The target is a type II toxin-antitoxin system toxin of the RelE/ParE family from Lactococcus hodotermopsidis, or possibly one domain of that protein.

Target sequence: MRMLVTDSFYEDYNGIIKFLIENNATQKYIAKVESEIKQALDSIEESPYGNPKIEDTPFRKKIRFKYITLYVIYDEFVRVARVFHEKEDWINELD

The starting design is a 92-residue minibinder: MTFFEVKDEDFSISVIVKDGKLYVLLFFPSKRDRTFSSAVYVASDVKVSDDEIIIETEDGEVVFDISDKNEEIRKEIKDMVEKALKVLKEEQ

This is the structural model for those sequences.
């Protein structure tokens, strides 16, 4: 299934990296986070229906490592919408 | 921490100066809309020409082609990198 990564996702992703740098994460840890988020996208592409829907929203959530990736399934593609750290109040950030 | 960004429809580059270190963040949305590419580098130096961004890291040189970007964007990247390197020097 085709995957569309949105501007909102990449803004979230860059914000995660910026936060890690602000909090003195090592380069090795940053690379780990990048790898885990990319693997979450790979997992979504392989099995888009394999993750739970969020009640009362069109979103599904993929949890991997410490990050939650939100996406929506359309007829022929997946829209990857957001990514948050598990400790964020991301439910209140949904459109 | 000091943060600079140049953003375009096809990519973004961010430069962060923190505690005497320079971080370069690259994000490239896939033009084939399947995936994206991203990387974070800790750089000792960054050089920008009309055609390329060259990132000097402890593991070697990383080169990114920007020749397909419009002239204004290439100038913005060059100006941003110059500002970031100046801030880095002041923190060292």
């Amino acid at each position: 299934m085709r995957m569309l990564v949105t501007d909102s996702f990449y803004e979230d992703y860059n914000g995660i990296i910026k936060f890690l740098i602000e909090n003195n994460a090592t380069q090795k840890y940053i690379a780990k986070v990048e790898s885990e988020i990319k693997q979450a996208l790979d997992s979504i592409e392989e099995s888009p229906y394999g993750n739970p829907k969020i009640e009362d929203t069109p979103f599904r959530k993929k949890i991997r490592f410490k990050y939650i990736t939100l996406y929506v399934i359309y007829d022929e593609f997946v829209r990857v919408a957001r990514v948050f750290h598990e400790k964020e109040d991301w439910i209140n950030e949904l459109d | 921490m000091t943060f600079f960004e140049v953003k375009d429809e096809d990519f973004s580059i961010s430069v962060i100066v923190k505690d005497g270190k320079l971080y370069v963040l690259l994000f490239f949305p896939s033009k084939r809309d399947r995936t994206f590419s991203s990387a974070v580098y800790v750089a000792s130096d960054v050089k920008v020409s009309d055609d390329e961004i060259i990132i000097e890291t402890e593991d070697g040189e990383v080169v990114f082609d920007i020749s397909d970007k419009n002239e204004e964007i290439r100038k913005e990247i060059k100006d941003m990198v110059e500002k970031a390197l100046k801030v880095l020097k002041e923190e060292q």

The site is mainly helical and mixes aromatic and aliphatic side chains, including the target's Y10, Y13, I17 and I21, with charged ones such as E11, K18, E22 and E34. The binder meets it with four strands and adjoining loops. All structures here are computed rather than measured, as is every judgement of whether a swap helps, harms or preserves binding. Each trial modifies the working design, the best so far, and is compared with it.

Trial 1 combines F3→Y, where the binder's first strand rests on the target's K18, with F27→M, where its third strand rests on Y10 and Y13. By the model, the pair is more likely to bind, and it becomes the working design. Y3 keeps its contact and adds a hydrogen bond to the target's N14, while M27 stays against both tyrosines. Binder residues P29 and S30 also engage the target's Y10, by packing and a backbone hydrogen bond respectively. The added hydroxyl or the more flexible methionine could be responsible.

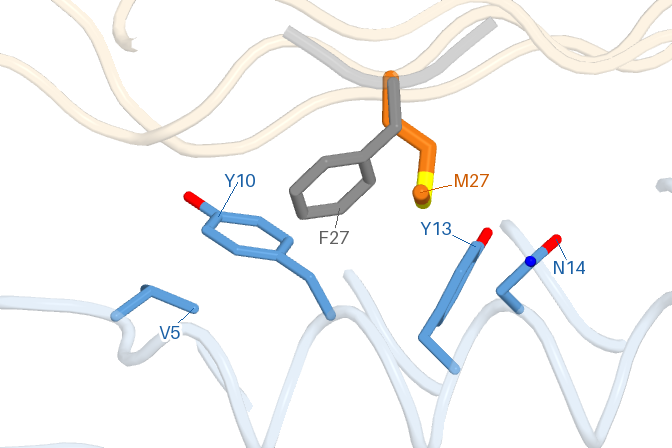
F27→M is shown with the old side chain in gray, the new one in orange and the target's V5, Y10, Y13 and N14 in blue. Here and below, any dashes link polar atoms that lie close in one sampled model; a bond that most other predictions lack is treated as absent in the text.

Trial 2 makes P29→Y, replacing the loop proline that lies against the target's Y10. The variant is less likely to bind, by the model, and is set aside. The tyrosine reaches the target's V5 and hydrogen-bonds to the M3 backbone, but it leaves Y10, and the binder's S30 loses its backbone bond there. Proline's rigid ring may help hold this loop in place.

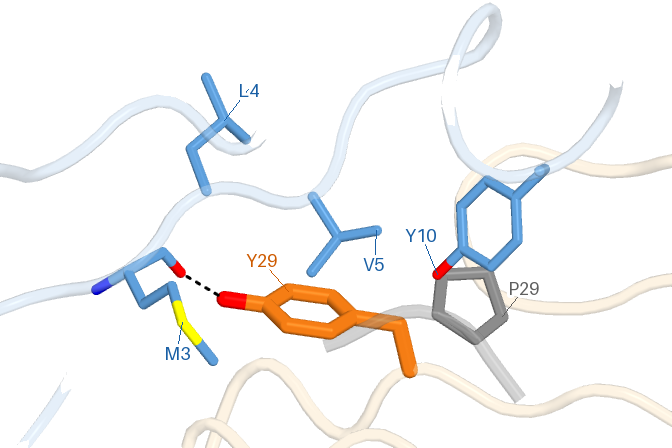
P29→Y is shown with the target's M3, L4, V5 and Y10.

In trial 3, K31→H changes a loop residue with no persistent hold on the target. The model rates this design more likely to bind, so the swap is kept. Histidine forms no lasting contact either, and the contacts leave the gain unexplained.

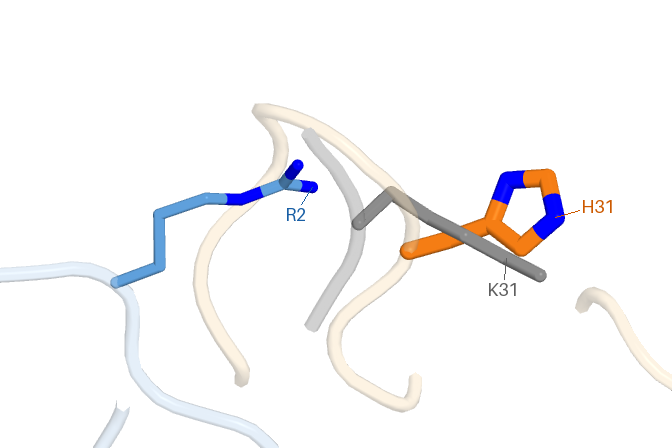
K31→H is shown near the target's R2.

Trial 4 pairs D10→N, at a loop position with no stable target contact, with F36→T, which replaces a ring lying against the target's Y10, Y13 and L41. The result is far less likely to bind, by the model, and neither swap is adopted. The binder's N10 stays clear of the target, T36 only grazes V5, K38 and L41, and the binder's V40 loses a backbone hydrogen bond to Q27. Reduced hydrophobic coverage is a possible cause, but the two swaps are confounded.

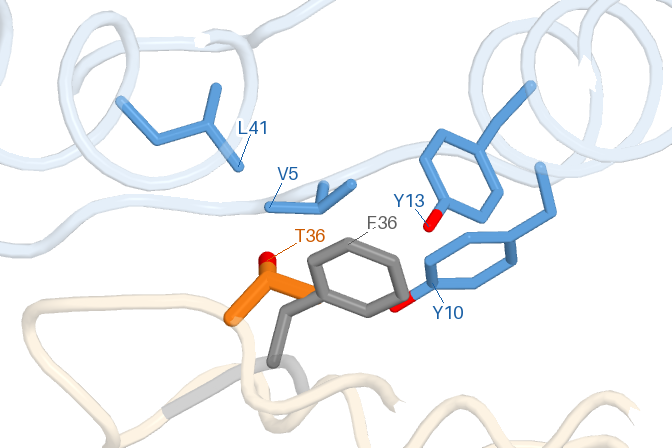
F36→T is shown with the target's V5, Y10, Y13 and L41.

Trial 5 tests D10→N alone, again removing a charge that has no regular partner on the target. By the model, this too is far less likely to bind, and it is discarded. Asparagine makes no lasting contact, yet the binder's A39 and V40 lose their backbone hydrogen bonds to the target's E34 and Q27. The effect appears indirect, and it means that trial 4 cannot be blamed on F36→T.

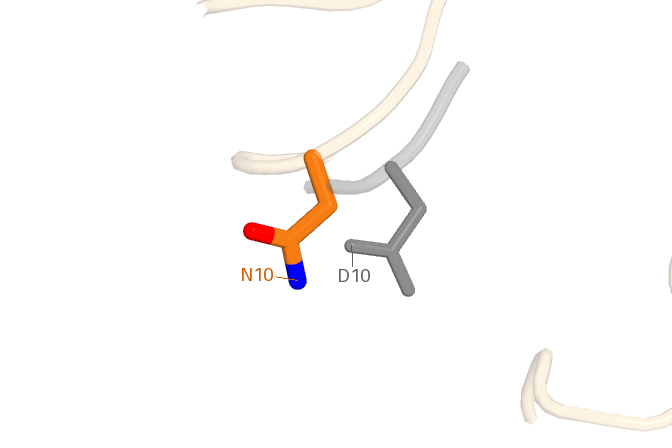
D10→N is shown, with no target residue close enough to draw.

Trial 6 introduces R32→W, where the arginine only brushes the target's R2, and F36→L, at the ring contacting Y10, Y13 and L41. The model finds the variant far less likely to bind, and the working design stands. W32 settles against the target's R2, L4 and F77, and L36 against F9, Y10, Y13 and K38. The backbone bonds from the binder's A39 and V40 disappear, however, suggesting that the new packing comes at the expense of the fourth strand's fit.

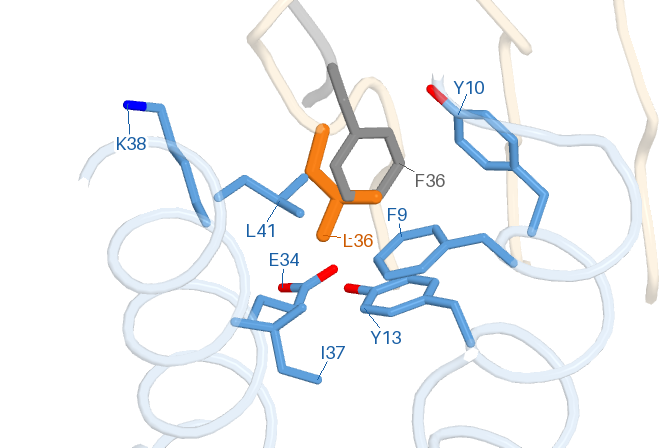
F36→L is shown with the target's F9, Y10, Y13, E34, I37, K38 and L41.

Trial 7 makes S38→P and V42→N. The serine hydrogen-bonds to the target's Y13 and E34, and the valine rests on Q27. Together the swaps leave the design far less likely to bind, by the model, and both are dropped. P38 lies against Y13 and forms a backbone bond to the target's K38, while N42 remains on Q27. Proline cannot replace the serine hydroxyl, and asparagine suits a strand less well than valine, so either could contribute.

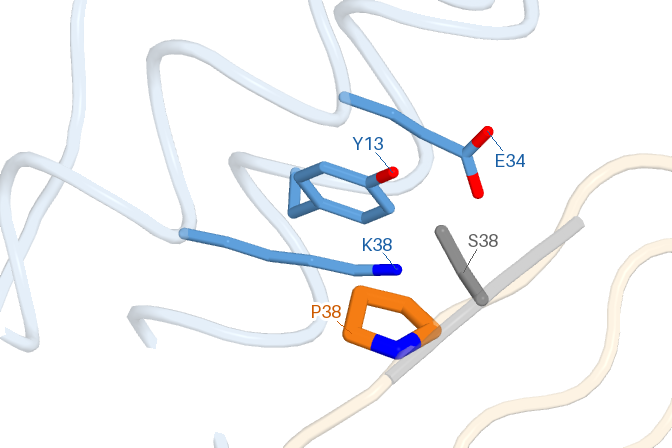
S38→P is shown with the target's Y13, E34 and K38.

In trial 8, I16→L alters a second-strand residue sitting on the target's I21, and Y41→D replaces a fourth-strand residue that skims Q27. By the model, the design is far less likely to bind, so it goes no further. L16 contacts the target's K18 as well as I21, D41 remains marginal, and the binder's V40 loses its bond to Q27. Both replacements are poorer strand formers, which may matter more than their direct contacts.

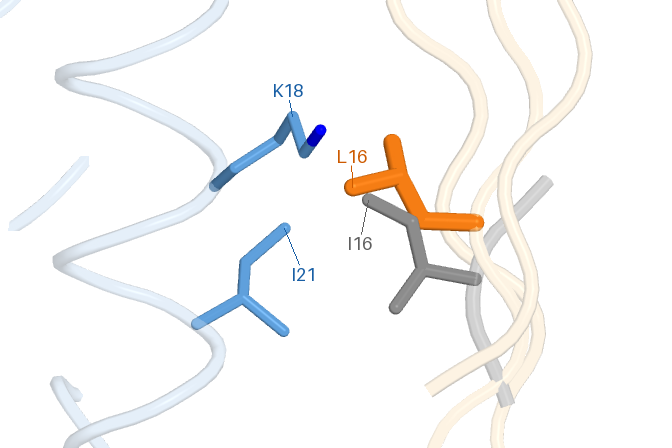
I16→L is shown with the target's K18 and I21.

Trial 9 combines M1→I, at the binder terminus resting on the target's K18 and E22, with D19→N, at a loop just touching N24. This variant is far less likely to bind, by the model, and is not retained. I1 keeps E22 but leaves K18, N19 remains peripheral, and the bond from the binder's V40 to Q27 is again absent. Isoleucine's early branch may limit its reach, though the lost aspartate charge could also matter.

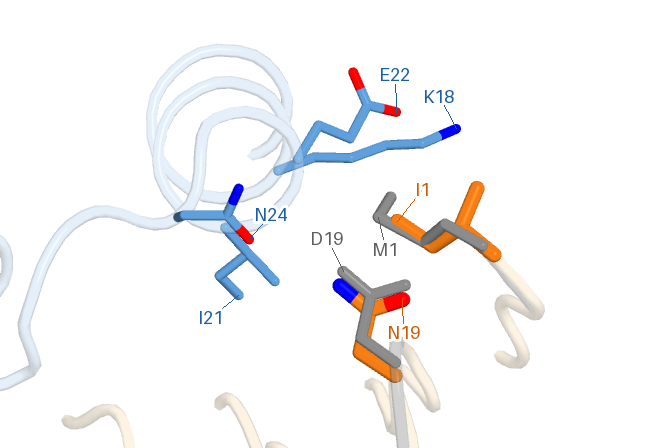
M1→I and D19→N are shown with the target's K18, I21, E22 and N24.

Trial 10 joins D10→N, still away from the target, to T35→K, at a loop threonine that grazes the target's K38. The model rates the combination more likely to bind, and both swaps enter the working design. The binder's N10 again has no partner, but K35 forms a salt bridge with the target's E45. Since D10→N alone is unfavorable on the same background, the lysine earns the credit, probably through this charge pairing.

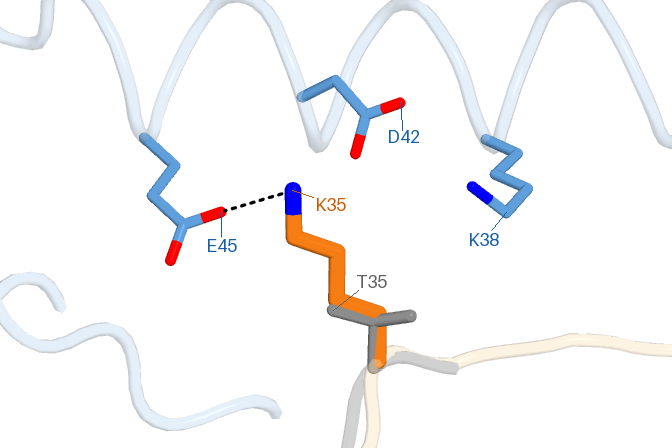
T35→K is shown with the target's K38, D42 and E45.

Trial 11 returns to the proline against the target's Y10 with P29→M. The design is far less likely to bind, by the model, so proline stays. Methionine touches both V5 and Y10 of the target, but the binder's S30 loses its hydrogen bonds to Y10 and A39 loses its bond to E34. As with tyrosine, a larger side chain does not seem to make up for proline's backbone constraint.

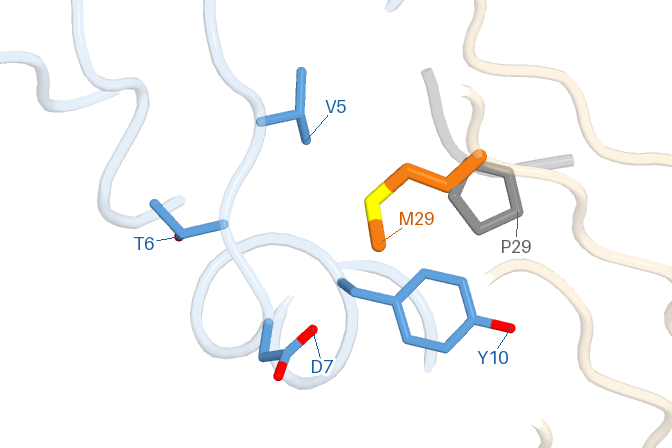
P29→M is shown with the target's V5, T6, D7 and Y10.

Trial 12 applies P29→Y and F36→T, changing the proline on the target's Y10 and the phenylalanine on Y10, Y13 and L41. By the model, the pair is less likely to bind and is rejected. The binder shifts, with Y29 reaching the target's M3 and E45, and T36 engaging K38, L41 and D42. The binder's K35 loses its salt bridge, S30 lets go of Y10, and E5 comes close to the target's like-charged E11. These costs may outweigh the new contacts.

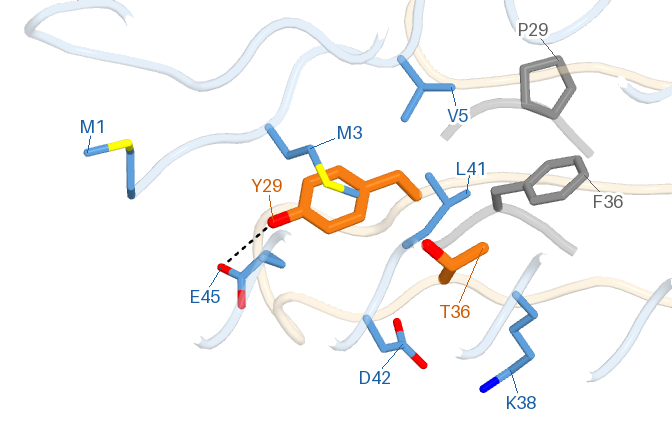
F36→T and P29→Y are shown with the target's M1, M3, V5, K38, L41, D42 and E45.

Trial 13 couples M1→L, at the terminus on the target's K18 and E22, with F36→T, again removing the ring from Y10, Y13 and L41. The model finds this far less likely to bind, and neither swap is kept. In a shifted pose, L1 touches only E22, T36 has no lasting contact, and the binder's S38 loses its hydrogen bonds to Y13 and E34. The binder seems to give up these anchors without adequate replacement.

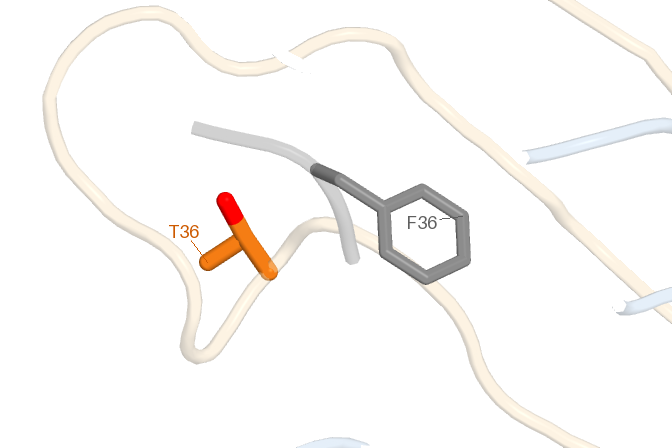
F36→T is shown with the old binder overlaid on the new pose and no target residue close enough to draw.

Trial 14 makes A39→G in the fourth strand, where alanine forms a backbone hydrogen bond to the target's E34. This single swap makes the design far less likely to bind, by the model, and alanine is retained. Glycine only brushes E34, the neighboring V40 loses its bond to Q27, and the binder's R32 approaches the target's positively charged R2. Added backbone freedom probably loosens the strand.

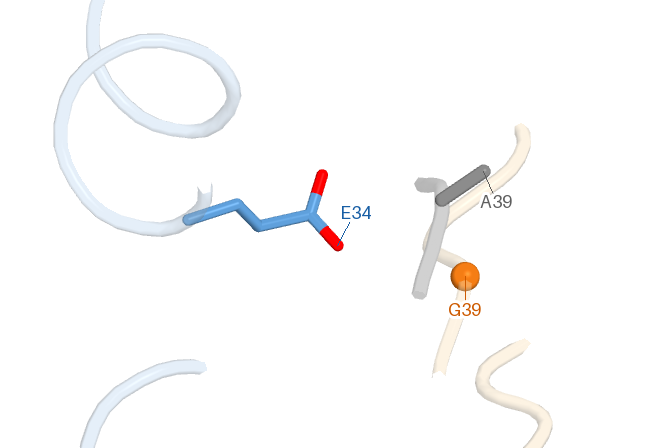
A39→G is shown with the target's E34.

Trial 15 combines E5→L, at a first-strand glutamate that skims the target's N14, with F36→T, at the ring on Y10, Y13 and L41. By the model, the result is more likely to bind, and both swaps are carried forward. The pose shifts and T36 has no persistent contact, but L5 lies against the target's E11 and N14, and the binder's K7 against D7 and Y10. The binder's Y3 trades its hydrogen bond to N14 for packing, and S30 releases Y10. Replacing an acid near E11 with a nonpolar side chain plausibly supports this arrangement, although E5→L is not tested alone.

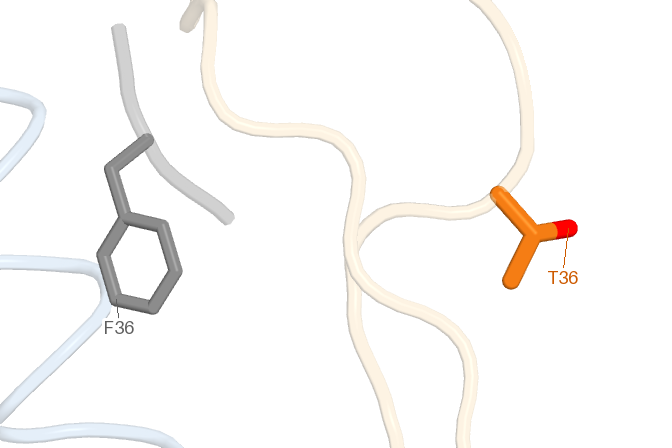
F36→T is shown in an overlay of the old binder on the new pose, with no target residue near enough to draw.

In trial 16, Y3→R replaces the ring on the target's N14 and K18, and F11→M changes a residue whose backbone bonds to Y10. The variant is far less likely to bind, by the model, and is set aside. M11 preserves the backbone bond, but R3 touches only K18, and the binder's L5 loses contact with E11 and N14. A positive charge beside the target's lysine may unsettle the first strand, though F11→M could share responsibility.

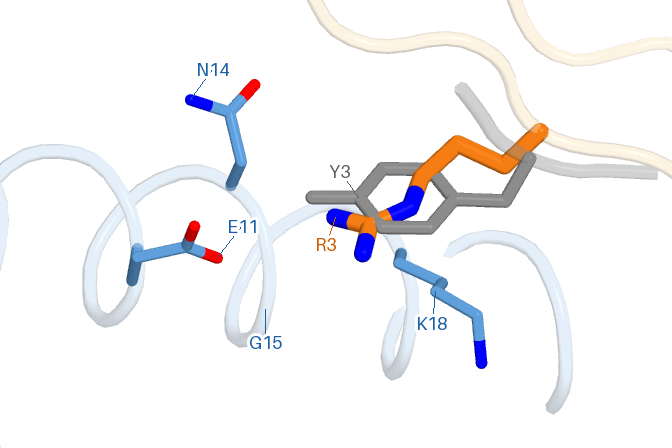
Y3→R is shown with the target's E11, N14, G15 and K18.

Trial 17 pairs M1→L, over the target's K18 and E22, with L25→V, at a third-strand residue on I17. The model rates the pair more likely to bind, making it the working design. L1 holds both contacts, unlike in trial 13, V25 meets the target's Y13 as well as I17, and the binder's S14 gains packing on N14. The smaller, strand-favoring valine may let the sheet sit closer, but neither swap is isolated.

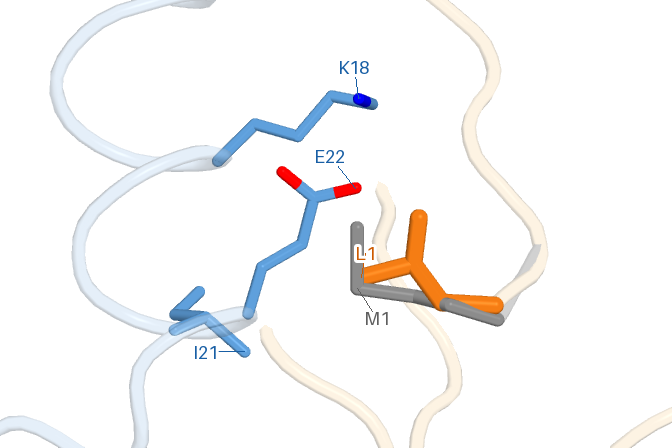
M1→L is shown with the target's K18, I21 and E22.

Trial 18 makes E9→D, shortening a loop residue whose backbone hydrogen-bonds to the target's Y10. By the model, the variant is about as likely to bind, and the working design is unchanged. D9 loses that bond and only grazes the target's V5 and Y10, suggesting that the bond is dispensable here.

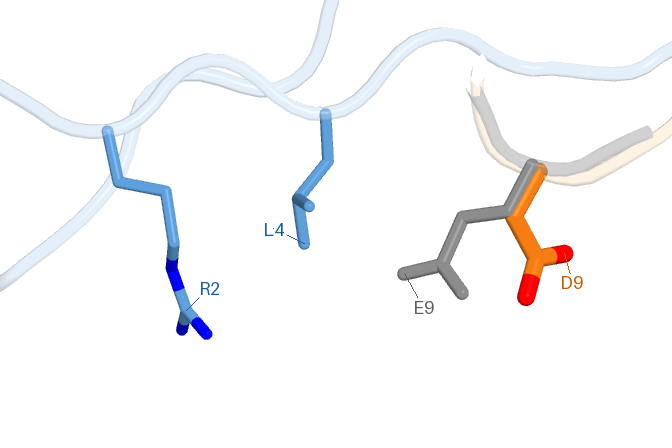
E9→D is shown with the target's R2 and L4.

The best design overall is that of trial 17, carrying M1→L, F3→Y, E5→L, D10→N, L25→V, F27→M, K31→H, T35→K and F36→T. By the model, it is far more likely to bind than the starting design, and its interface is predicted with confidence.

Final sequence: LTYFLVKDENFSISVIVKDGKLYVVLMFPSHRDRKTSSAVYVASDVKVSDDEIIIETEDGEVVFDISDKNEEIRKEIKDMVEKALKVLKEEQ

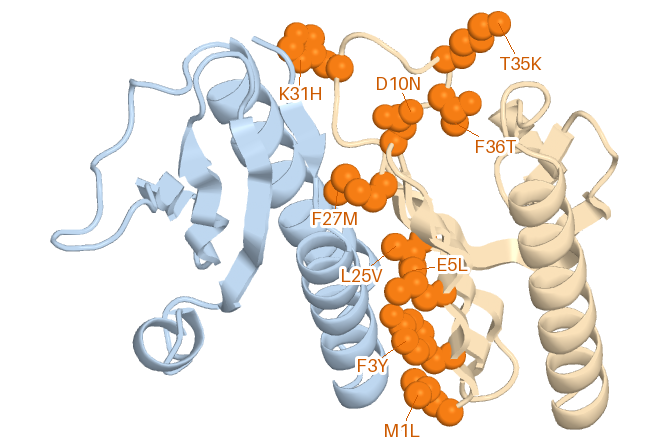
The whole final complex is shown with the target in pale blue, the binder in pale orange and the side chains that differ from the start as orange spheres.

The predictions favor a binder that covers the target's Y10, Y13, I17, I21 and I30 with medium-sized nonpolar side chains, here I16, V25, M27 and V40, supplemented by Y23 and a rigid P29. Along the target's E11, N14, K18 and E22, they favor uncharged packing from L1, Y3 and L5, with small polar S12 and S14 hydrogen-bonding to N14. Acidic target residues suit basic or polar partners: the binder's K7 pairs with D7 and E11, while S30, H31 and R32 meet E45 in the final pose, in place of the earlier K35 salt bridge.

The predictions disfavor tyrosine or methionine at binder position 29 and glycine at 39. Less directly, they argue against like charges facing the target's E11 or K18, and against poor strand formers in the contacting sheet. D10→N, M1→L and F36→T each appear in both favored and disfavored designs, so their value has to be judged together with the accompanying swaps and the resulting pose.